Interviewer: How can a nanobody grip a site where exposed hydrophobic side chains lie among arginines and open strand edges? The target is the copper chaperone PCu(A)C from Leptospira ryugenii.

Target sequence: MLFQVILSFSCTKIQLNPENQTNAFQVRSVPEGVTLSVAYGTWAPKVKAEAKLVGIHIQDFQLVEWHESQIDERAVMRMKKVNLPLSIPPGSVFTFSPSGTHLMLLGRKRNIQKGDRLPLSFVFETGESESYEAIVE

Starting nanobody: EVQLVESGGGLVQAGGSLRLSCVASGIDLDDYILAWYRQPPGNERDWVATIFDGKIDEADSVKGRFTVSRDNAKNTLYLQMNSLEPEDTATYYCWDMFFEIWGQGTLVTVSS

Predicted starting complex, target first:
Amino acid sequence: MLFQVILSFSCTKIQLNPENQTNAFQVRSVPEGVTLSVAYGTWAPKVKAEAKLVGIHIQDFQLVEWHESQIDERAVMRMKKVNLPLSIPPGSVFTFSPSGTHLMLLGRKRNIQKGDRLPLSFVFETGESESYEAIVE
Amino acid sequence: EVQLVESGGGLVQAGGSLRLSCVASGIDLDDYILAWYRQPPGNERDWVATIFDGKIDEADSVKGRFTVSRDNAKNTLYLQMNSLEPEDTATYYCWDMFFEIWGQGTLVTVSS
Repeated sequence: MLFQVILSFSCTKIQLNPENQTNAFQVRSVPEGVTLSVAYGTWAPKVKAEAKLVGIHIQDFQLVEWHESQIDERAVMRMKKVNLPLSIPPGSVFTFSPSGTHLMLLGRKRNIQKGDRLPLSFVFETGESESYEAIVE
Repeated sequence: EVQLVESGGGLVQAGGSLRLSCVASGIDLDDYILAWYRQPPGNERDWVATIFDGKIDEADSVKGRFTVSRDNAKNTLYLQMNSLEPEDTATYYCWDMFFEIWGQGTLVTVSS
């Protein structure tokens, strides 16, 4: 896990956590035969004006879904799919994390291994896209 | 706090059946990717099955013998194990992909 980089003892801490890097993405490694995974990271869209996100694609998965976590009135964490299109204001930052927004990866087409680099793209209604690499961890 | 608690393990004769339960708290398990793993004595944990939204992936070694299901009203995941073999002897764990949380495990021993 990322916490192996301690850190720096005197600086203490946690300030060197790679999860805070903008536009850096990770995919969780899964056993052979598992067709599901999740992606995490931070996305700072480069749009200059409000744009509509219409698709998210990652190599080797059939479908990517955007899910949001919420704690309901009974203190139970629920996760709900957000339908695209999604409006993206300029200056937005989205953190994909266990307790927040999730990118669910469905229908894995081939085995993936730790260290693999998977192309990840966010596609807008205009047909423009933002491309990144997600690293399997 | 998210917790997973397994139960239902025990001693069973080869060819027998057993049903394991995993009760979740802190999350609605219907919304999450959950899995069963097992750790045979002296070995590493092996993946058994994964479920999300009714879709189930199973390891080849248990296909046709094990069935994964859930009861949303009880927030419980099940592993129905049939036609058990001595090689199925292991501690069985429930696992959540999002938080990477493991239960404490439940021991299944299959005698020949």

Designer: It has to cover the greasy surface while giving polar groups partners to replace water. All structures and binding outcomes here are computed predictions, not measurements. Numbering runs sequentially along each chain, following no antibody scheme.

Interviewer: With the starting nanobody as our working design, does a variant with leucine 34 to methionine, phenylalanine 98 to isoleucine and glutamate 100 to aspartate bind more tightly?

Designer: No, predicted binding is essentially unchanged, and only improvements are carried forward. In CDR3, Ile98 covers the same hydrophobic patch as phenylalanine, while the shorter Asp100 loses the salt bridge to target Arg28. Binder position 34 makes no steady contact either way.

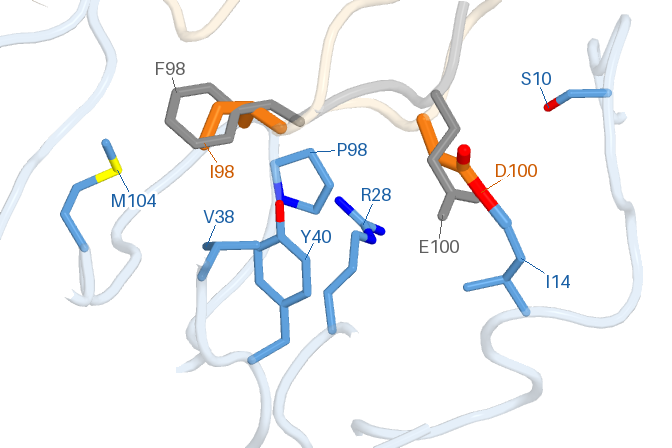
Phenylalanine 98 to isoleucine and glutamate 100 to aspartate, with old side chains gray, new ones orange, and target residues including Arg28, Val38 and Met104 blue. These views use one predicted model apiece and draw its polar contacts as dashes; some don't hold up in repeat predictions, and the text doesn't count them.

Interviewer: Would aspartate 28 to threonine, aspartate 31 to tyrosine and phenylalanine 98 to arginine make binding weaker or stronger?

Designer: Much weaker, the prediction says. Both CDR1 aspartates give up salt bridges to target Arg78, although binder Asp30 forms one. Arg98 finds new hydrogen bonds but brings a charge against target Met79 and His102. Either change could be costly.

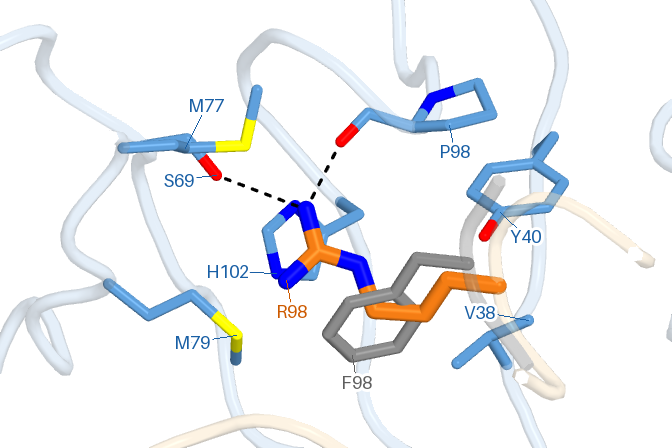
Phenylalanine 98 to arginine, near target Tyr40, Ser69, Met79 and His102.

Interviewer: Does combining isoleucine 33 to tyrosine, methionine 97 to tyrosine and phenylalanine 99 to tyrosine hurt or help?

Designer: It hurts predicted binding badly. Binder position 33 loses target Met104, and position 97 leaves target Ser37 and Val38; both now touch Val34 in a target loop. Position 99 keeps its partners. Poorer coverage of the strands may be responsible.

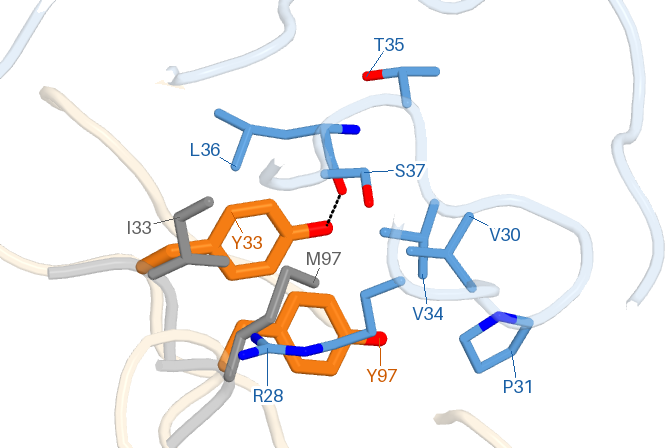
Methionine 97 to tyrosine and isoleucine 33 to tyrosine, near target Val34, Leu36 and Ser37.

Interviewer: How does a variant with aspartate 28 to glutamate, aspartate 31 to tyrosine and aspartate 57 to threonine fare?

Designer: Far worse in the model. Glu28 keeps a salt bridge to target Arg78 but loses the backbone hydrogen bond to target Met77. Tyr31 loses its predecessor's salt bridge and hydrogen bond, and Thr57 in CDR2 releases target Val34 and Thr35. Several polar anchors go together, so none can be singled out.

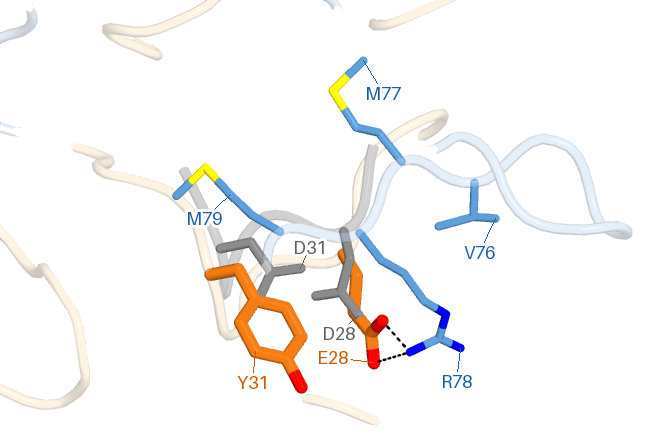
Aspartate 28 to glutamate and aspartate 31 to tyrosine, beside target Val76 through Met79.

Interviewer: Do glycine 26 to tyrosine, phenylalanine 52 to isoleucine and methionine 97 to aspartate give tighter binding?

Designer: No, predicted binding is far weaker, and the nanobody cannot be placed reliably enough to read new contacts. Previously, Phe52 covered target Leu36, Met104 and Leu106, and Met97 lay against target Ser37 and Val38. Shrinking one and charging the other plausibly undermines that packing.

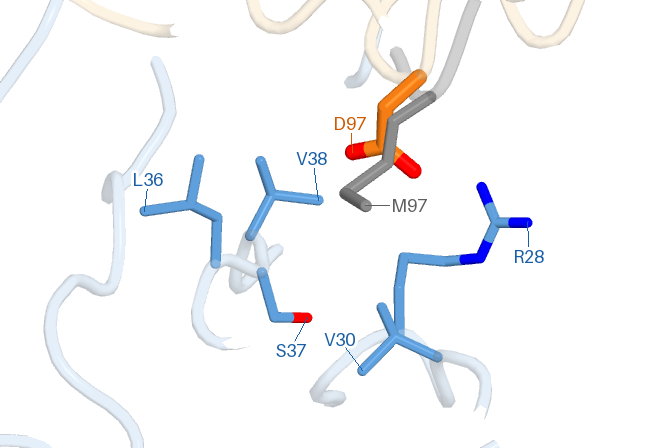
Methionine 97 to aspartate, with target Arg28, Ser37 and Val38.

Interviewer: Would phenylalanine 98 to leucine alone bind more weakly or more strongly?

Designer: Probably neither; the predictions are roughly equal. Leucine still meets target Val38, Met79 and His102, though it loses Met104 and the backbone hydrogen bond to Tyr40. Binder Asp31 and Met97 gain contacts. An aromatic ring seems dispensable here.

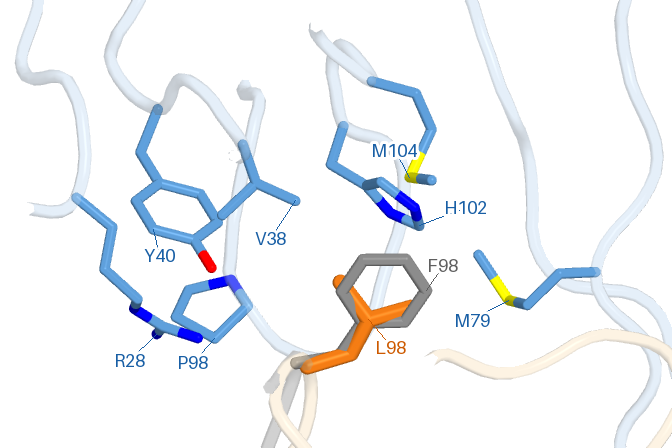
Phenylalanine 98 to leucine, among target Val38, Met79, His102 and Met104.

Interviewer: Do aspartate 57 to serine, methionine 97 to tryptophan and glutamate 100 to alanine hurt or help?

Designer: They hurt greatly in the prediction, which settles on no trustworthy arrangement. The mutations remove the acids that met target Thr35 and Arg28 and put a bulky ring where flexible methionine lay along a strand. Without new contacts to inspect, the cause stays open.

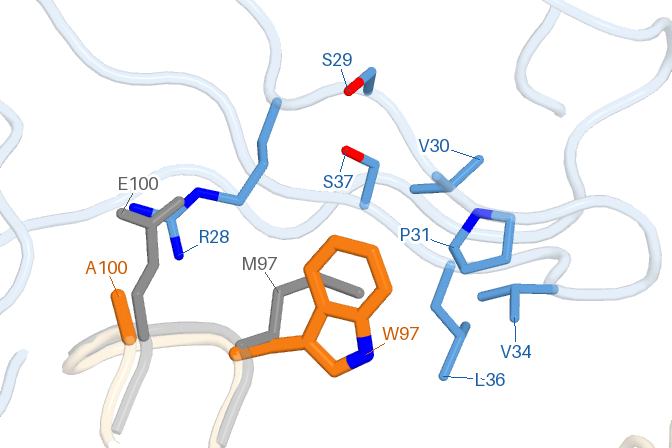
Methionine 97 to tryptophan and glutamate 100 to alanine, with target Arg28, Leu36 and Ser37.

Interviewer: How do aspartate 28 to leucine, isoleucine 33 to tryptophan and phenylalanine 98 to tryptophan fare together?

Designer: Worse, as modelled. Trp33 touches more of the target, but binder positions 28 and 98 lose their backbone hydrogen bonds, and Asp31 lets go of target Met79. The large rings may hold the binding loops out of position.

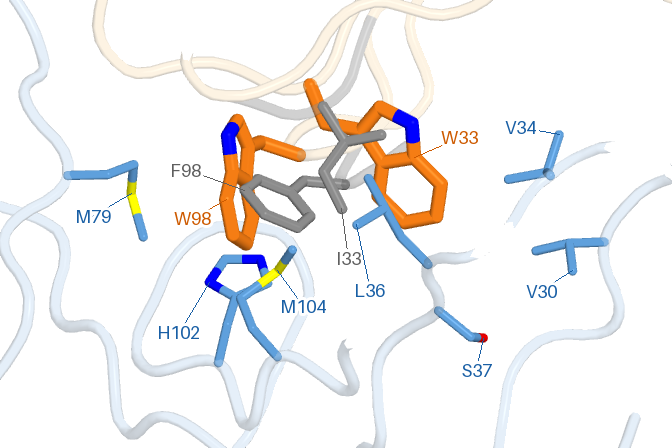
Phenylalanine 98 to tryptophan and isoleucine 33 to tryptophan, near target Leu36, Met79 and Met104.

Interviewer: Does a variant with aspartate 28 to alanine, phenylalanine 98 to isoleucine and phenylalanine 99 to leucine bind more tightly?

Designer: Yes, it is predicted to, and it becomes the working design. Ala28 gives up a salt bridge but keeps its backbone bond to target Met77, while binder Asp31 adds packing against target Arg78. Ile98 retains the bond to target Tyr40, and Leu99 stays on target Met77. Both touch fewer residues than the phenylalanines did, so the contacts do not readily explain the gain.

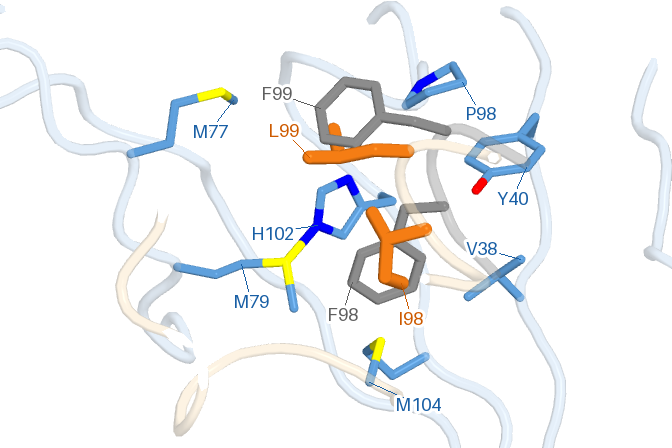
Phenylalanine 98 to isoleucine and phenylalanine 99 to leucine, near target Tyr40, Met77 and Met79.

Interviewer: On that background, would glycine 26 to tyrosine, threonine 50 to isoleucine and phenylalanine 52 to valine weaken or strengthen binding?

Designer: Weaken it, according to the model. Tyr26 keeps its backbone bond and adds target Ala75, while binder position 50 remains peripheral. Val52 holds target Leu36 but no longer reaches Met104 or Leu106, making it the likeliest cause.

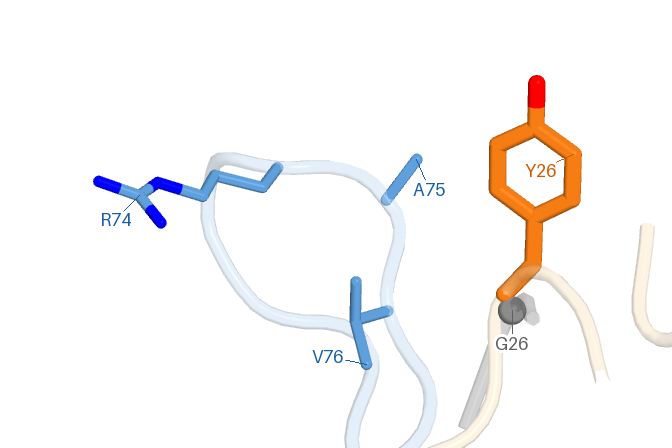
Glycine 26 to tyrosine, beside target Arg74, Ala75 and Val76.

Interviewer: Does isoleucine 33 to phenylalanine hurt or help?

Designer: It hurts predicted binding severely. The ring stays against target Leu36 but trades Met104 for Val34. Although binder Phe52 and Met97 gain contacts, this single mutation suggests that bulk fits poorly at this CDR1 position.

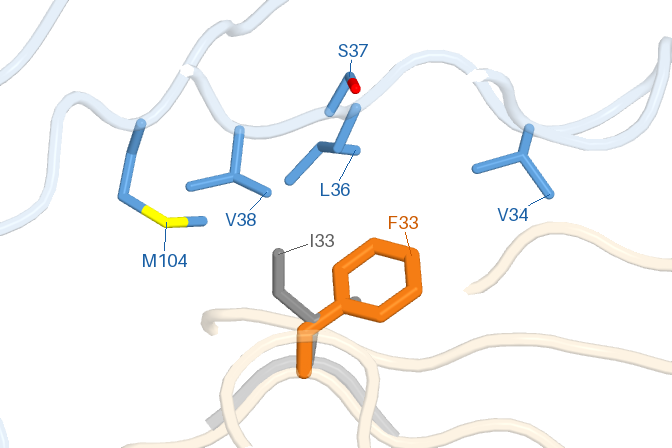
Isoleucine 33 to phenylalanine, near target Val34, Leu36 and Met104.

Interviewer: How does glutamate 100 to asparagine fare?

Designer: About equally in the prediction, so glutamate stays. Asparagine still rests against target Arg28 without the salt bridge. Perhaps that charge pair earns little more than it costs in lost hydration.

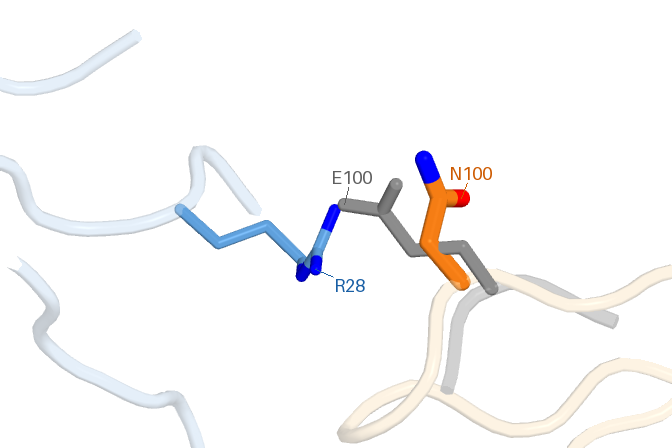
Glutamate 100 to asparagine, beside target Arg28.

Interviewer: Does phenylalanine 52 to asparagine tighten binding?

Designer: No, computed binding is weaker. Like valine earlier, asparagine keeps target Leu36 and loses Met104 and Leu106. This CDR2 position appears to need a large hydrophobic side chain to span the neighbouring strands.

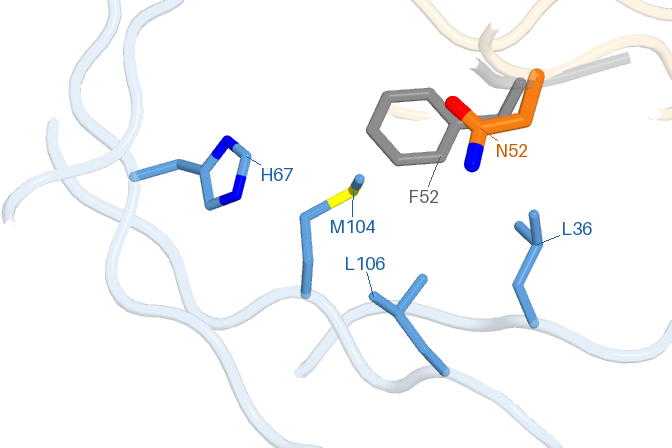
Phenylalanine 52 to asparagine, with target Leu36, Met104 and Leu106.

Interviewer: Would isoleucine 27 to leucine, aspartate 31 to isoleucine and isoleucine 98 to phenylalanine bind more weakly or more strongly?

Designer: More weakly, by prediction. Leu27 keeps target Met77, and Phe98 regains target Val38 while its backbone bond moves from Tyr40 to His102. Ile31 loses both the salt bridge to target Arg78 and the hydrogen bond to the backbone of Met79. I suspect that loss, though it is not isolated.

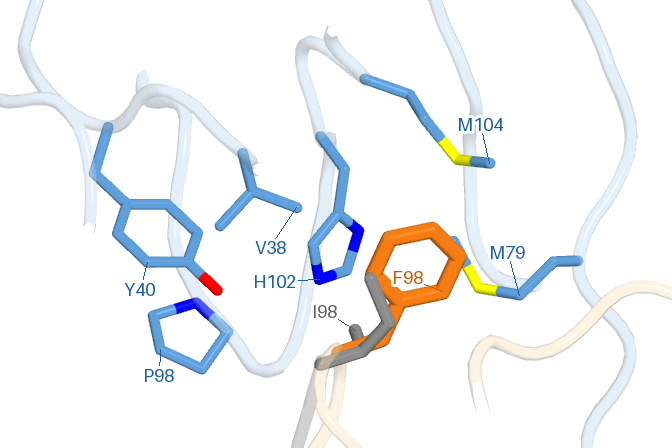
Isoleucine 98 to phenylalanine, among target Val38, Tyr40 and His102.

Interviewer: Do aspartate 31 to asparagine, phenylalanine 52 to methionine and aspartate 57 to serine hurt or help?

Designer: They hurt modelled binding greatly. Asn31 preserves the hydrogen bond but not the salt bridge, Met52 misses target Leu106, and Ser57 loses the bonds to target Thr35. Binder Met97 also separates from target Arg28. Even mild substitutions may add up across an interface.

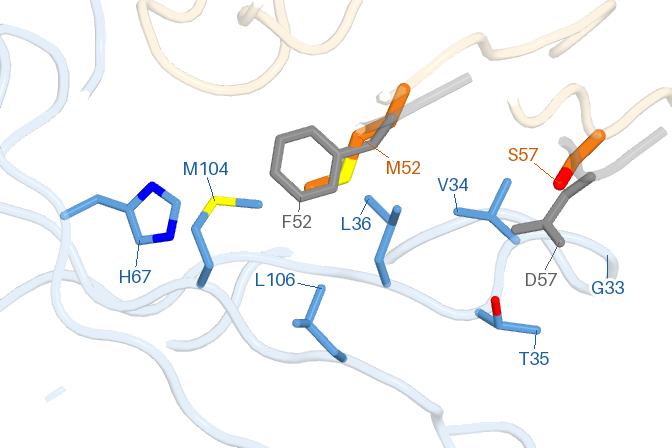
Phenylalanine 52 to methionine and aspartate 57 to serine, near target Thr35, Leu36 and Leu106.

Interviewer: How does isoleucine 33 to methionine fare?

Designer: It is predicted to fare worse. Methionine keeps target Leu36 and loses Met104, gaining nothing. Flexibility apparently does not make a longer side chain suitable here.

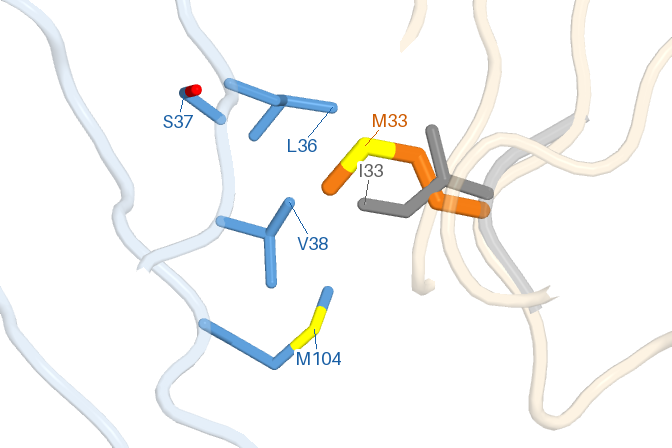
Isoleucine 33 to methionine, near target Leu36, Val38 and Met104.

Interviewer: Does isoleucine 33 to alanine give tighter binding?

Designer: Yes, predicted binding is tighter, and the mutation joins the working design. Alanine only grazes target Leu36 and also loses Met104, so losing that contact cannot alone explain the earlier setbacks. Binder Phe52 now reaches target Met79, but it did so with Phe33 too. My inference is that a small residue lets the surrounding surfaces settle with less crowding.

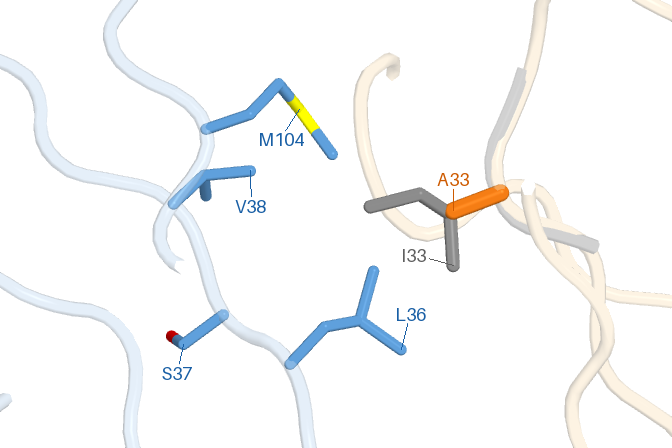
Isoleucine 33 to alanine, near target Leu36, Val38 and Met104.

Interviewer: Which design comes out best overall?

Designer: The one carrying aspartate 28 to alanine, isoleucine 33 to alanine, phenylalanine 98 to isoleucine and phenylalanine 99 to leucine. It is predicted to bind far better than the start, with a confidently modelled interface.

Final sequence: EVQLVESGGGLVQAGGSLRLSCVASGIALDDYALAWYRQPPGNERDWVATIFDGKIDEADSVKGRFTVSRDNAKNTLYLQMNSLEPEDTATYYCWDMILEIWGQGTLVTVSS

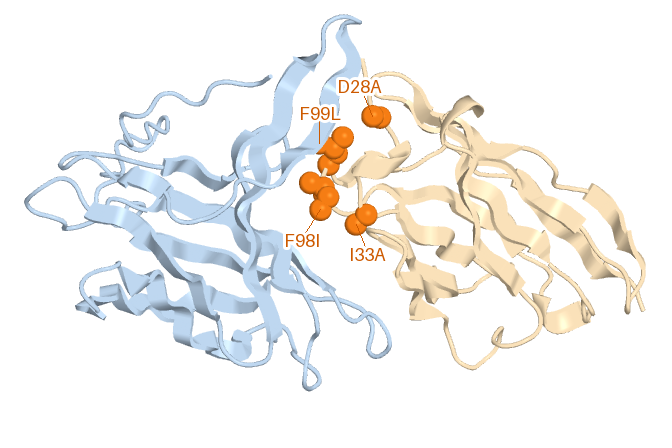
The final complex, with the target pale blue, the binder pale orange and side chains that differ from the start as orange spheres.

Interviewer: What does this target want from a binder?

Designer: The predictions favor a CDR1 that pairs its backbone with target Met77 through positions 26 and 28, with Asp31 engaging target Arg78 and Met79. In CDR2, they favor a broad hydrophobic ring at 52 across target Leu36, Met104 and Leu106. Asp57 probably helps by bonding to target Thr35, in a loop that framework Trp47 also touches.

In CDR3, they favor methionine at 97 and moderate aliphatic side chains at 98 and 99, against the target's methionines. The evidence for binder positions 31, 57, 97 and 99 comes only from combined mutations, while charge at 28 or 100 appears optional.

The predictions argue against shrinking binder Phe52, putting charge at 97 or 98, or stripping several polar anchors together. Most clearly, they disfavor long or aromatic side chains at binder position 33, where alanine does best despite touching less.